The target was the probable transcription termination protein NusA from Methanobacteriales, possibly a single domain of it.

Target sequence: MSIKFNSNEIRYIALFESMTGAMVKDCLVDEDHSKVTYVVKNGDMGLAIGKGGSTVNKVKRAVDKGVEIVEHSDDPTVFIKNLLAPAQLKSIKVLKKESGETIATVTADNTNKRIAIGKDGVNIERAKLLANRQHNISNIILK

Starting minibinder: MDEYIKKFKEKTKEYLKKEGFGNEESKNKFLDELIEDNKDLSFEDQKKLLKVAFRFFWEEKEKQ

Co-folded model of the target and the binder:
């Protein structure tokens, strides 16, 4: 499923790519928490962050929101791991159900579940949205 | 694509004559409207137009 961006999202993406040289695969704007998450092409994290964080700091000054950067992967397991960093996960299982729906089941101890969920559930909700948009994953279940 | 870039540059130039620099909210509204006017283009082409506009803004500001 191709992702359709509105004009606001396209503006955030174009600005980021102009400043960093990194290719953006997806962009999630969270108005409620004043954050924007950039999903960058695999291998472009160095361009996005820059030496000593110099590039990402320029981006942070240019946008009106907190900036988060996640590395894309064509492997849904690796992508979910990247989305839930720095949580340490025991396993990730991606299962396509009879309905055609794809579900990810993630196993972690209680400490790492809390890290993966994030404050007010913000991180797991971000991860669910991006995993859906990039890999058609309908839900992420933490066990 | 060259015709879209030319029109985009012309509109950006007219915006700068009227509004100048220093109002990010106004600039963002202008850019959003410009993309809406070109929403039939692909995402990649819309992104190219915005990058042209950002470069144009930077170059015109250096002339100030």
């Amino acid at each position: 499923m191709s992702i359709k961006f509105n004009s606001n999202e396209i503006r955030y993406i174009a600005l980021f790519e102009s400043m960093t040289g990194a290719m953006v695969k997806d962009c999630l704007v969270d108005e409620d928490h004043s954050k924007v998450t950039y999903v960058v092409k695999n291998g472009d994290m160095g361009l996005a962050i820059g030496k000593g964080g110099s590039t990402v700091n320029k981006v942070k000054r240019a946008v009106d929101k907190g900036v988060e950067i996640v590395e894309h992967s064509d492997d849904p397991t690796v992508f979910i791991k990247n989305l839930l960093a720095p949580a340490q996960l025991k396993s990730i299982k991606v299962l396509k159900k009879e309905s055609g729906e794809t579900i990810a089941t993630v196993t972690a101890d209680n400490t790492n579940k809390r890290i993966a969920i994030g404050k007010d559930g913000v991180n797991i909700e971000r991860a669910k949205l991006l995993a859906n948009r990039q890999h058609n994953i309908s839900n992420i279940i933490l066990k | 694509m060259d015709e879209y870039i030319k029109k985009f540059k012309e509109k950006t130039k007219e915006y700068l004559k009227k509004e100048g620099f220093g109002n990010e909210e106004s600039k963002n509204k202008f850019l959003d409207e410009l993309i809406e006017d070109n929403k039939d283009l692909s995402f990649e082409d819309q992104k190219k137009l915005l990058k042209v506009a950002f470069r144009f803004f930077w170059e015109e500001k250096e002339k100030q």

Every structure and binding effect here came from computation, and none from measurement.

## Mutant 1: position 43

Let's begin in the binder's third helix, with F to D at position 43. The phenylalanine rested against the target's F5, I10 and I13. This mutant was expected to be a weaker binder than its parent, the best design so far, and it could not be placed reliably on the target. A small, charged carboxylate was probably a poor partner for that oily patch.

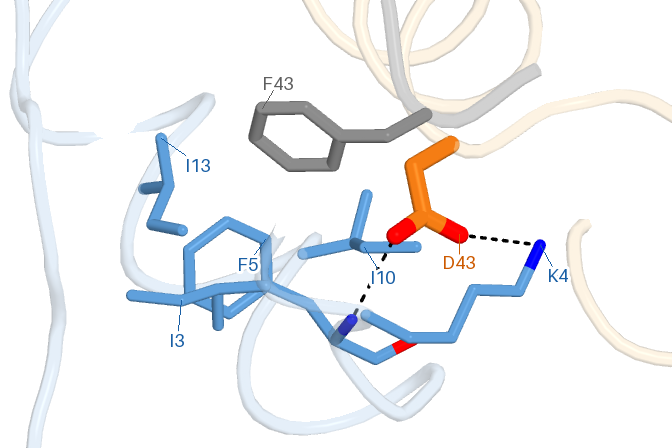
F to D at position 43 near the target's F5, I10 and I13, with the old side chain gray, the new one orange and target residues blue. Here and below, any dashes link polar atoms that lie close in one sampled model; the discussion ignores those that don't recur across predictions.

## Mutant 2: position 46

A turn along the helix came Q to F at position 46, where glutamine touched the target's I10. The prediction was for a much weaker binder, with no dependable binding geometry. You might think a ring would suit an isoleucine neighbor, but it may have been too bulky and rigid here.

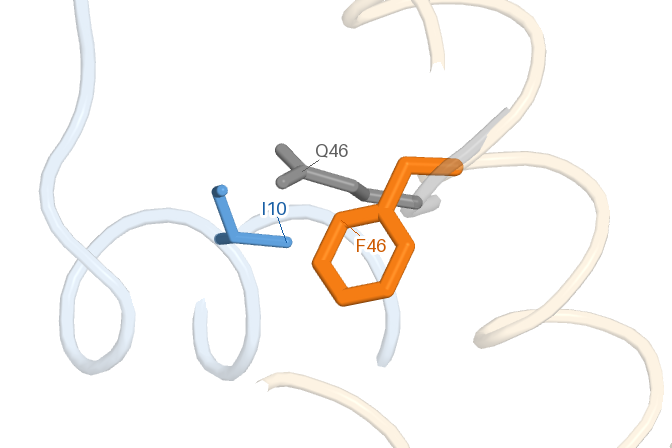
Q to F at position 46, beside the target's I10.

## Mutant 3: position 43

Now consider F to Y at position 43, again replacing the ring that met the target's F5, I10 and I13. This one was expected to be a stronger binder, and it became the parent. Tyrosine kept F5 and I10 but let go of I13, while the binder's K47 lost touch with the target's A14. Keeping a ring presumably preserved the packing, though these contacts did not explain the gain.

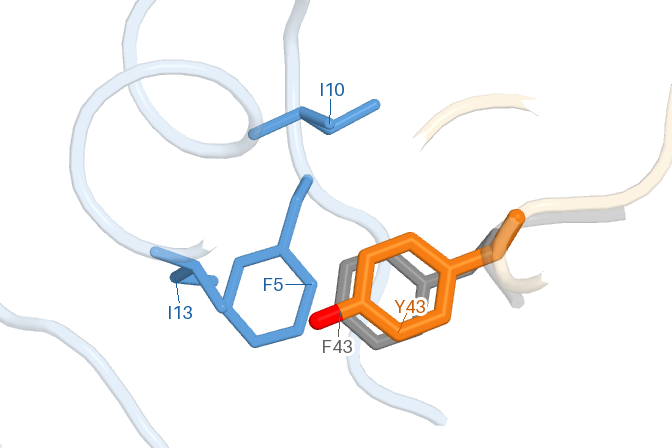
F to Y at position 43, with the target's F5, I10 and I13.

## Mutant 4: position 28

Over in the second helix, we had N to H at position 28. Asparagine lay against the target's R11 and hydrogen-bonded to it. The swap was expected to give a weaker binder. Histidine made the same kinds of contact, so the cause was unclear; perhaps the smaller amide fitted more comfortably.

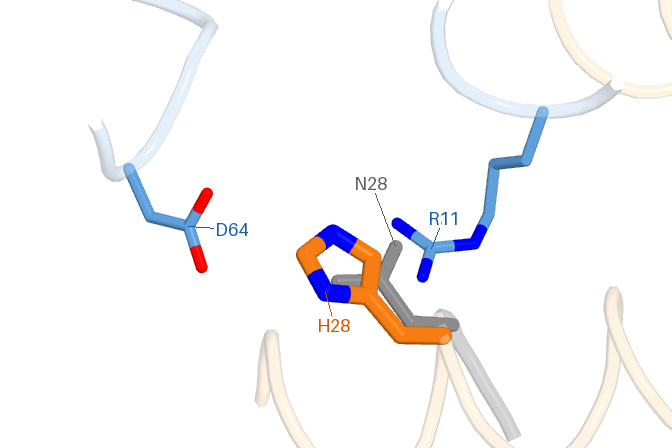
N to H at position 28, with the target's R11 and D64.

## Mutant 5: position 32

Next was D to I at position 32, whose aspartate leaned on the target's R11 and formed a salt bridge with it. A stronger binder was expected, and the swap was carried forward. Isoleucine settled against the target's S7 and N8 instead. The salt bridge went, as did a hydrogen bond from the binder's E36 to the target's S7. Exposed polar bonds compete with water, so snug packing may have been worth more.

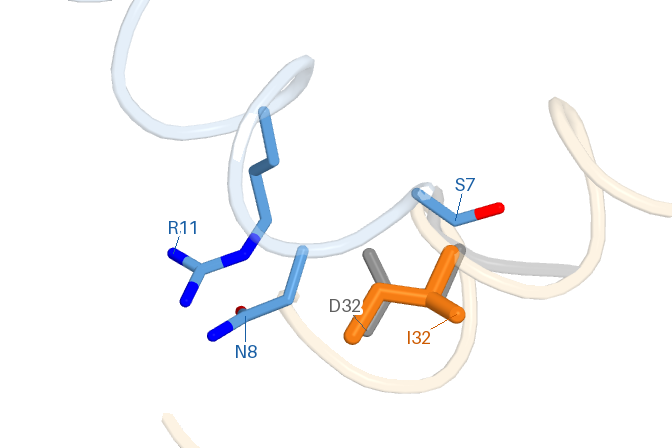
D to I at position 32, with the target's S7, N8 and R11.

## Mutant 6: position 46

Then came Q to K at position 46, where glutamine now only grazed the target's I10. The mutant was expected to be a stronger binder and took over as parent. Lysine made fuller contact with I10, and the binder's E36 regained its hydrogen bond to the target's S7. Lysine's flexible hydrocarbon stem could plausibly cover I10 while leaving its charge in water.

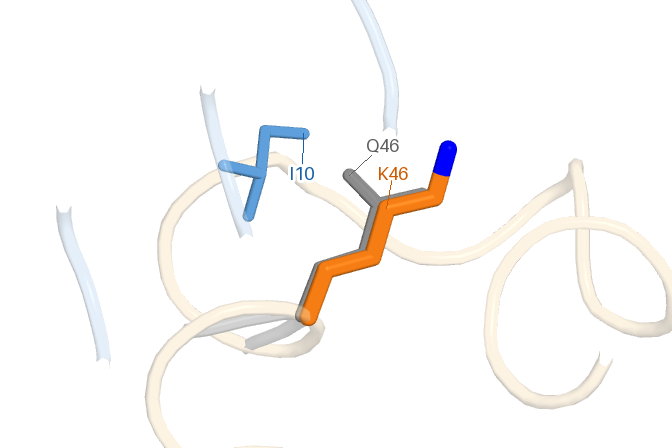
Q to K at position 46, beside the target's I10.

## Mutant 7: position 51

What about K to R at position 51? This lysine lay against the target's A14 and E17, forming a salt bridge with the latter. The result was expected to be a far weaker binder, and no trustworthy complex emerged. The charge was unchanged, so I would suspect the shape of arginine's broad, flat tip.

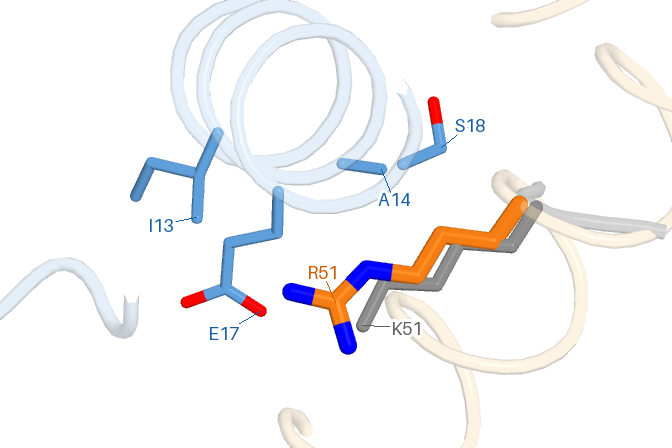
K to R at position 51, overlaid on the parent's pose near the target's A14 and E17.

## Mutant 8: positions 33 and 57

Here we had two swaps, E to K at position 33 and F to M at position 57. Neither old residue touched the target consistently. Together they were expected to make a stronger binder, and both entered the parent. The new residues had no lasting target contact either, but the binder's K47 recovered the target's A14, and its I32 left the target's S7. The effect was presumably indirect, and neither swap could be credited alone.

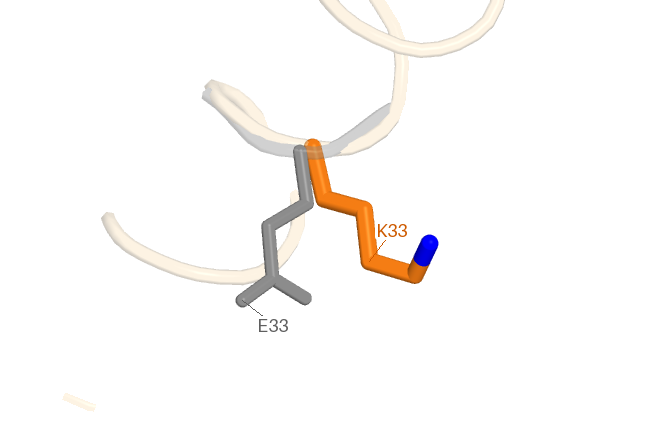
E to K at position 33, with no target residue near enough to draw.

## Mutant 9: positions 46 and 58

This mutant combined K to Q at position 46 with W to D at position 58. The lysine touched the target's I10, and the tryptophan covered its L15, S18 and M19. We were left with what was expected to be a much weaker binder, lacking a reliable pose. Losing a large ring over nonpolar residues was a plausible cause, but the pair also undid an earlier gain, so the blame could not be divided.

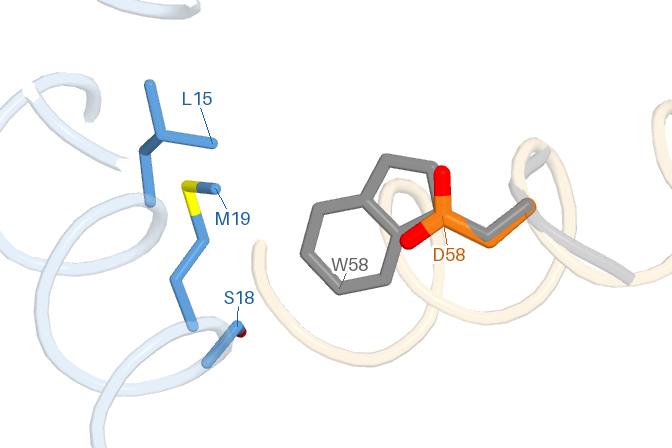
W to D at position 58, overlaid on the parent's pose near the target's L15, S18 and M19.

## Mutant 10: position 43

Take Y to D at position 43, where tyrosine sat against the target's F5 and I10. It was expected to yield a weaker binder. Aspartate still touched I10 and hydrogen-bonded to the backbone of F5, but no longer packed against F5. That bond apparently could not replace an aromatic ring.

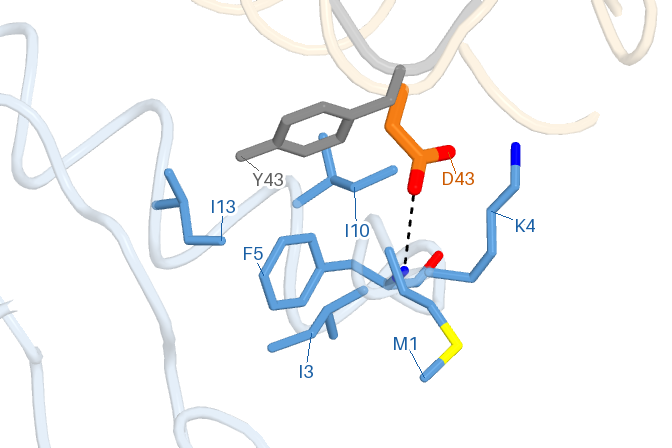
Y to D at position 43, with target residues including F5, I10 and I13.

## Mutant 11: positions 50 and 54

Now pair L to Q at position 50 with F to L at position 54. The leucine nestled among the target's I10, R11 and A14, and the phenylalanine met its A14 and L15. A far weaker binder was expected, and its placement was uncertain. One swap added polarity and the other removed bulk, so either could have disrupted this nonpolar center.

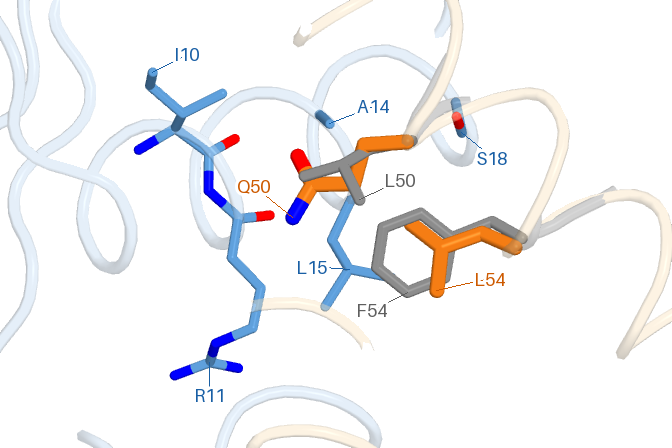
L to Q at position 50 and F to L at position 54, overlaid on the parent's pose near the target's I10, R11, A14 and L15.

## Mutant 12: position 50

Then we had L to K at position 50, replacing just the leucine among the target's I10, R11 and A14. This too was expected to be a much weaker binder, with no convincing pose. Lysine would likely have brought a charge into a sheltered spot, next to the already positive R11.

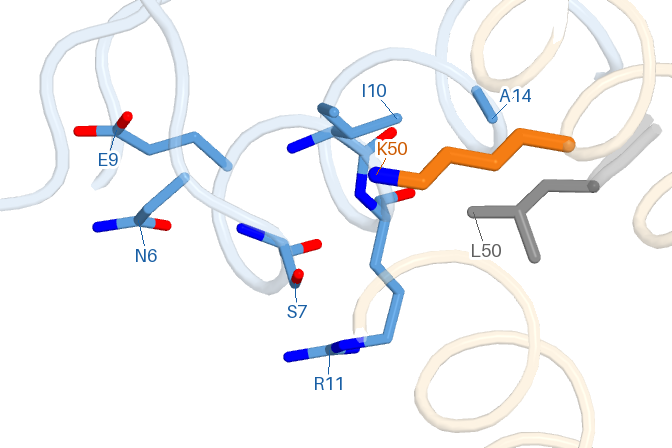
L to K at position 50, overlaid on the parent's pose near the target's I10, R11 and A14.

## Mutant 13: position 54

Consider F to Y at position 54, the ring against the target's A14 and L15. The mutant was expected to be about as strong a binder as the parent, which stayed in place. Tyrosine kept that packing and also touched and hydrogen-bonded to the target's R11. The new bond may only have repaid the cost of taking those groups out of water.

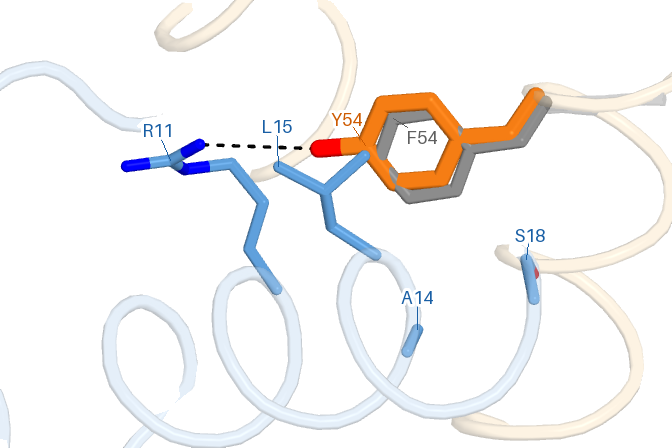
F to Y at position 54, with the target's R11, A14, L15 and S18.

## Mutant 14: positions 51 and 58

Here K to R at position 51 came with W to D at position 58. The lysine met the target's A14 and E17, and the tryptophan its L15, S18 and M19. The combination was expected to be a far weaker binder and had no dependable placement. Arginine alone had already fared this badly, so we learned little about position 58.

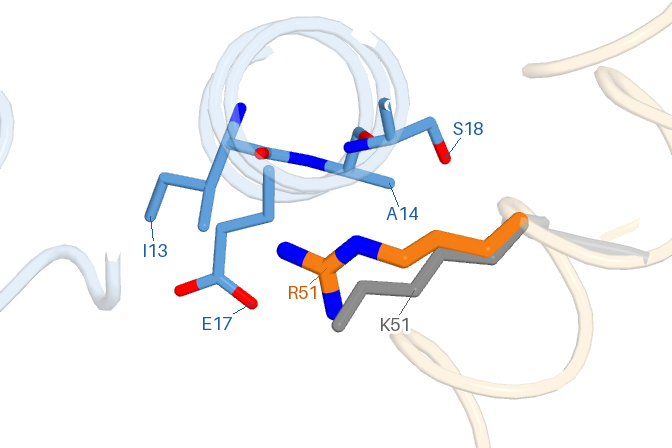
K to R at position 51, overlaid on the parent's pose near the target's A14, E17 and S18.

## Mutant 15: position 36

Back in the second helix came E to L at position 36, where glutamate touched the target's S7. The expectation was a much weaker binder, and the complex could not be modelled with confidence. Leucine cannot hydrogen-bond through its side chain, which may have mattered beside that serine.

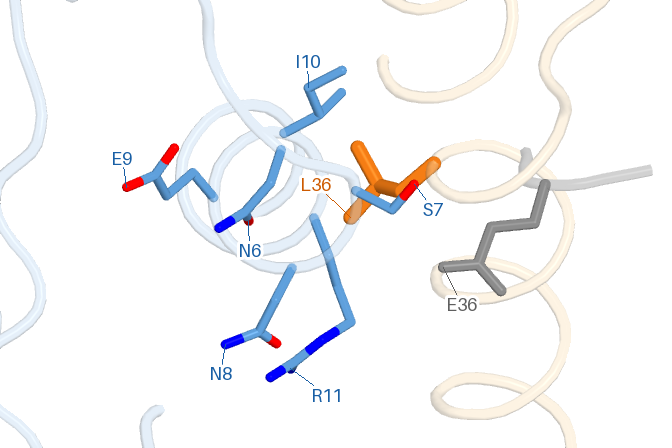
E to L at position 36, overlaid on the parent's pose near the target's S7 and N8.

## Mutant 16: position 46

With K to V at position 46, we returned to the lysine lying on the target's I10. Valine was expected to make a far weaker binder, again without a reliable pose. It is short, branched and poorly suited to helices. Recall that phenylalanine also fared badly here, suggesting a need for a long, flexible side chain with a polar tip.

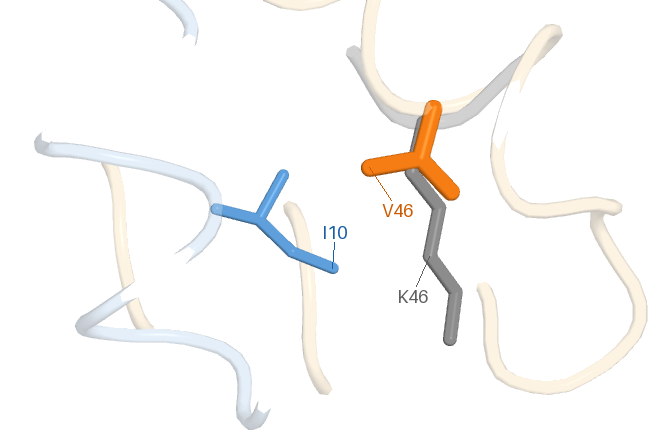
K to V at position 46, overlaid on the parent's pose beside the target's I10.

## Mutant 17: positions 32 and 54

Next, I to L at position 32 accompanied F to L at position 54. The isoleucine touched the target's N8, and the phenylalanine its A14 and L15. This pair was expected to produce a weaker binder. Yet the binder's L32 reached the target's S7, N8 and R11, and its L54 kept A14 and L15. Leucine may have covered less surface than the ring, but the contacts gave no clear answer, and neither swap was tested alone.

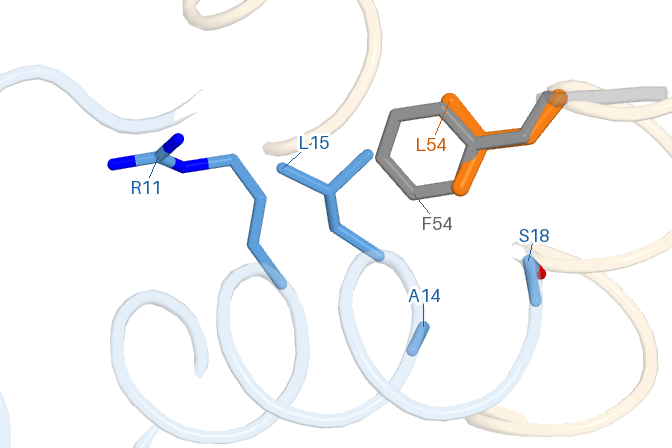
F to L at position 54, with the target's R11, A14, L15 and S18.

## Mutant 18: position 36

What of E to D at position 36, the glutamate against the target's S7? It was expected to be neither a stronger nor a weaker binder, so the parent was kept. Aspartate hydrogen-bonded to S7, while the binder's I35 lost contact with the target's I10. Set beside the leucine result, this suggested that an acidic, polar group mattered more than length.

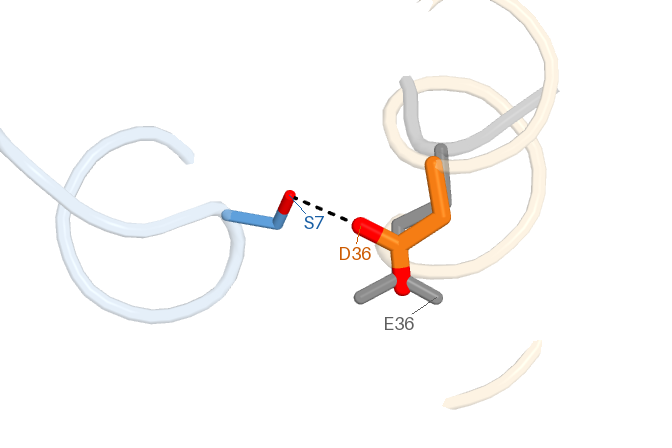
E to D at position 36, beside the target's S7.

## Mutant 19: position 50

Now take L to N at position 50, the leucine among the target's I10, R11 and A14. A much weaker binder was expected. Asparagine kept only A14. The binder's F54 shifted from the target's A14 toward S18 and M19, and its W58 lost the target's L15 and S18. Without the leucine, the neighboring rings seemed to slip out of place.

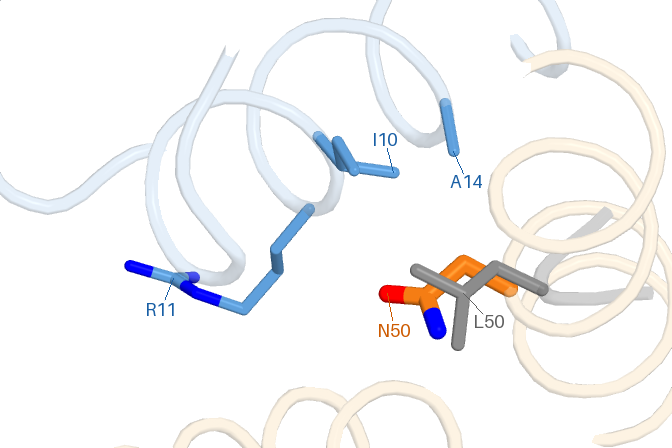
L to N at position 50, with the target's I10, R11 and A14.

## What this target wanted

The best design was mutant 8, expected to be a far stronger binder than the start, with a confidently modelled interface. It carried D to I at position 32, E to K at position 33, F to Y at position 43, Q to K at position 46 and F to M at position 57.

Final sequence: MDEYIKKFKEKTKEYLKKEGFGNEESKNKFLIKLIEDNKDLSYEDKKKLLKVAFRFMWEEKEKQ

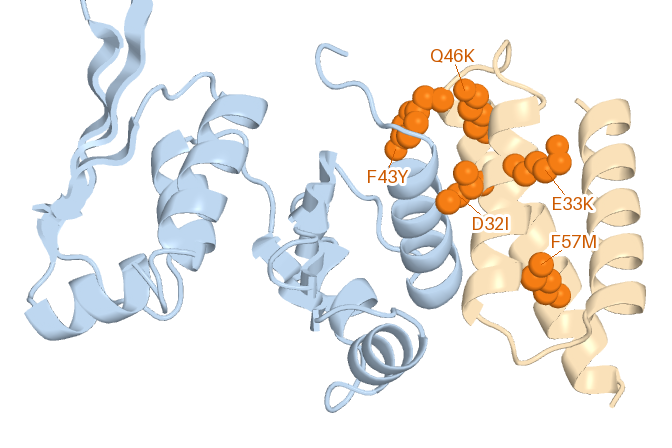
The final complex, with the target pale blue, the binder pale orange and side chains that differ from the start as orange spheres.

So what did the predictions favor? At the center, they favored the binder's L50 against the target's I10, R11 and A14. On either side they preferred rings: tyrosine at 43 for the target's F5 and I10, and phenylalanine or tyrosine at 54 for its A14 and L15. The binder's W58 covered the target's L15, S18 and M19, though its contribution was never isolated.

Around that core, they favored lysine at 46 on the target's I10, and lysine at 51, which joined the binder's K47 in salt bridges to the target's E17. In the second helix they preferred asparagine at 28 for the target's R11, isoleucine at 32 by its N8, and an acidic residue at 36 by its S7, with the binder's L31 and I35 adding packing.

The predictions argued against polar or charged residues at 50, aspartate at 43, phenylalanine or valine at 46, and leucine at 36. Even modest swaps, to arginine at 51 or histidine at 28, were disfavored, and an added hydrogen bond was no guarantee of stronger predicted binding.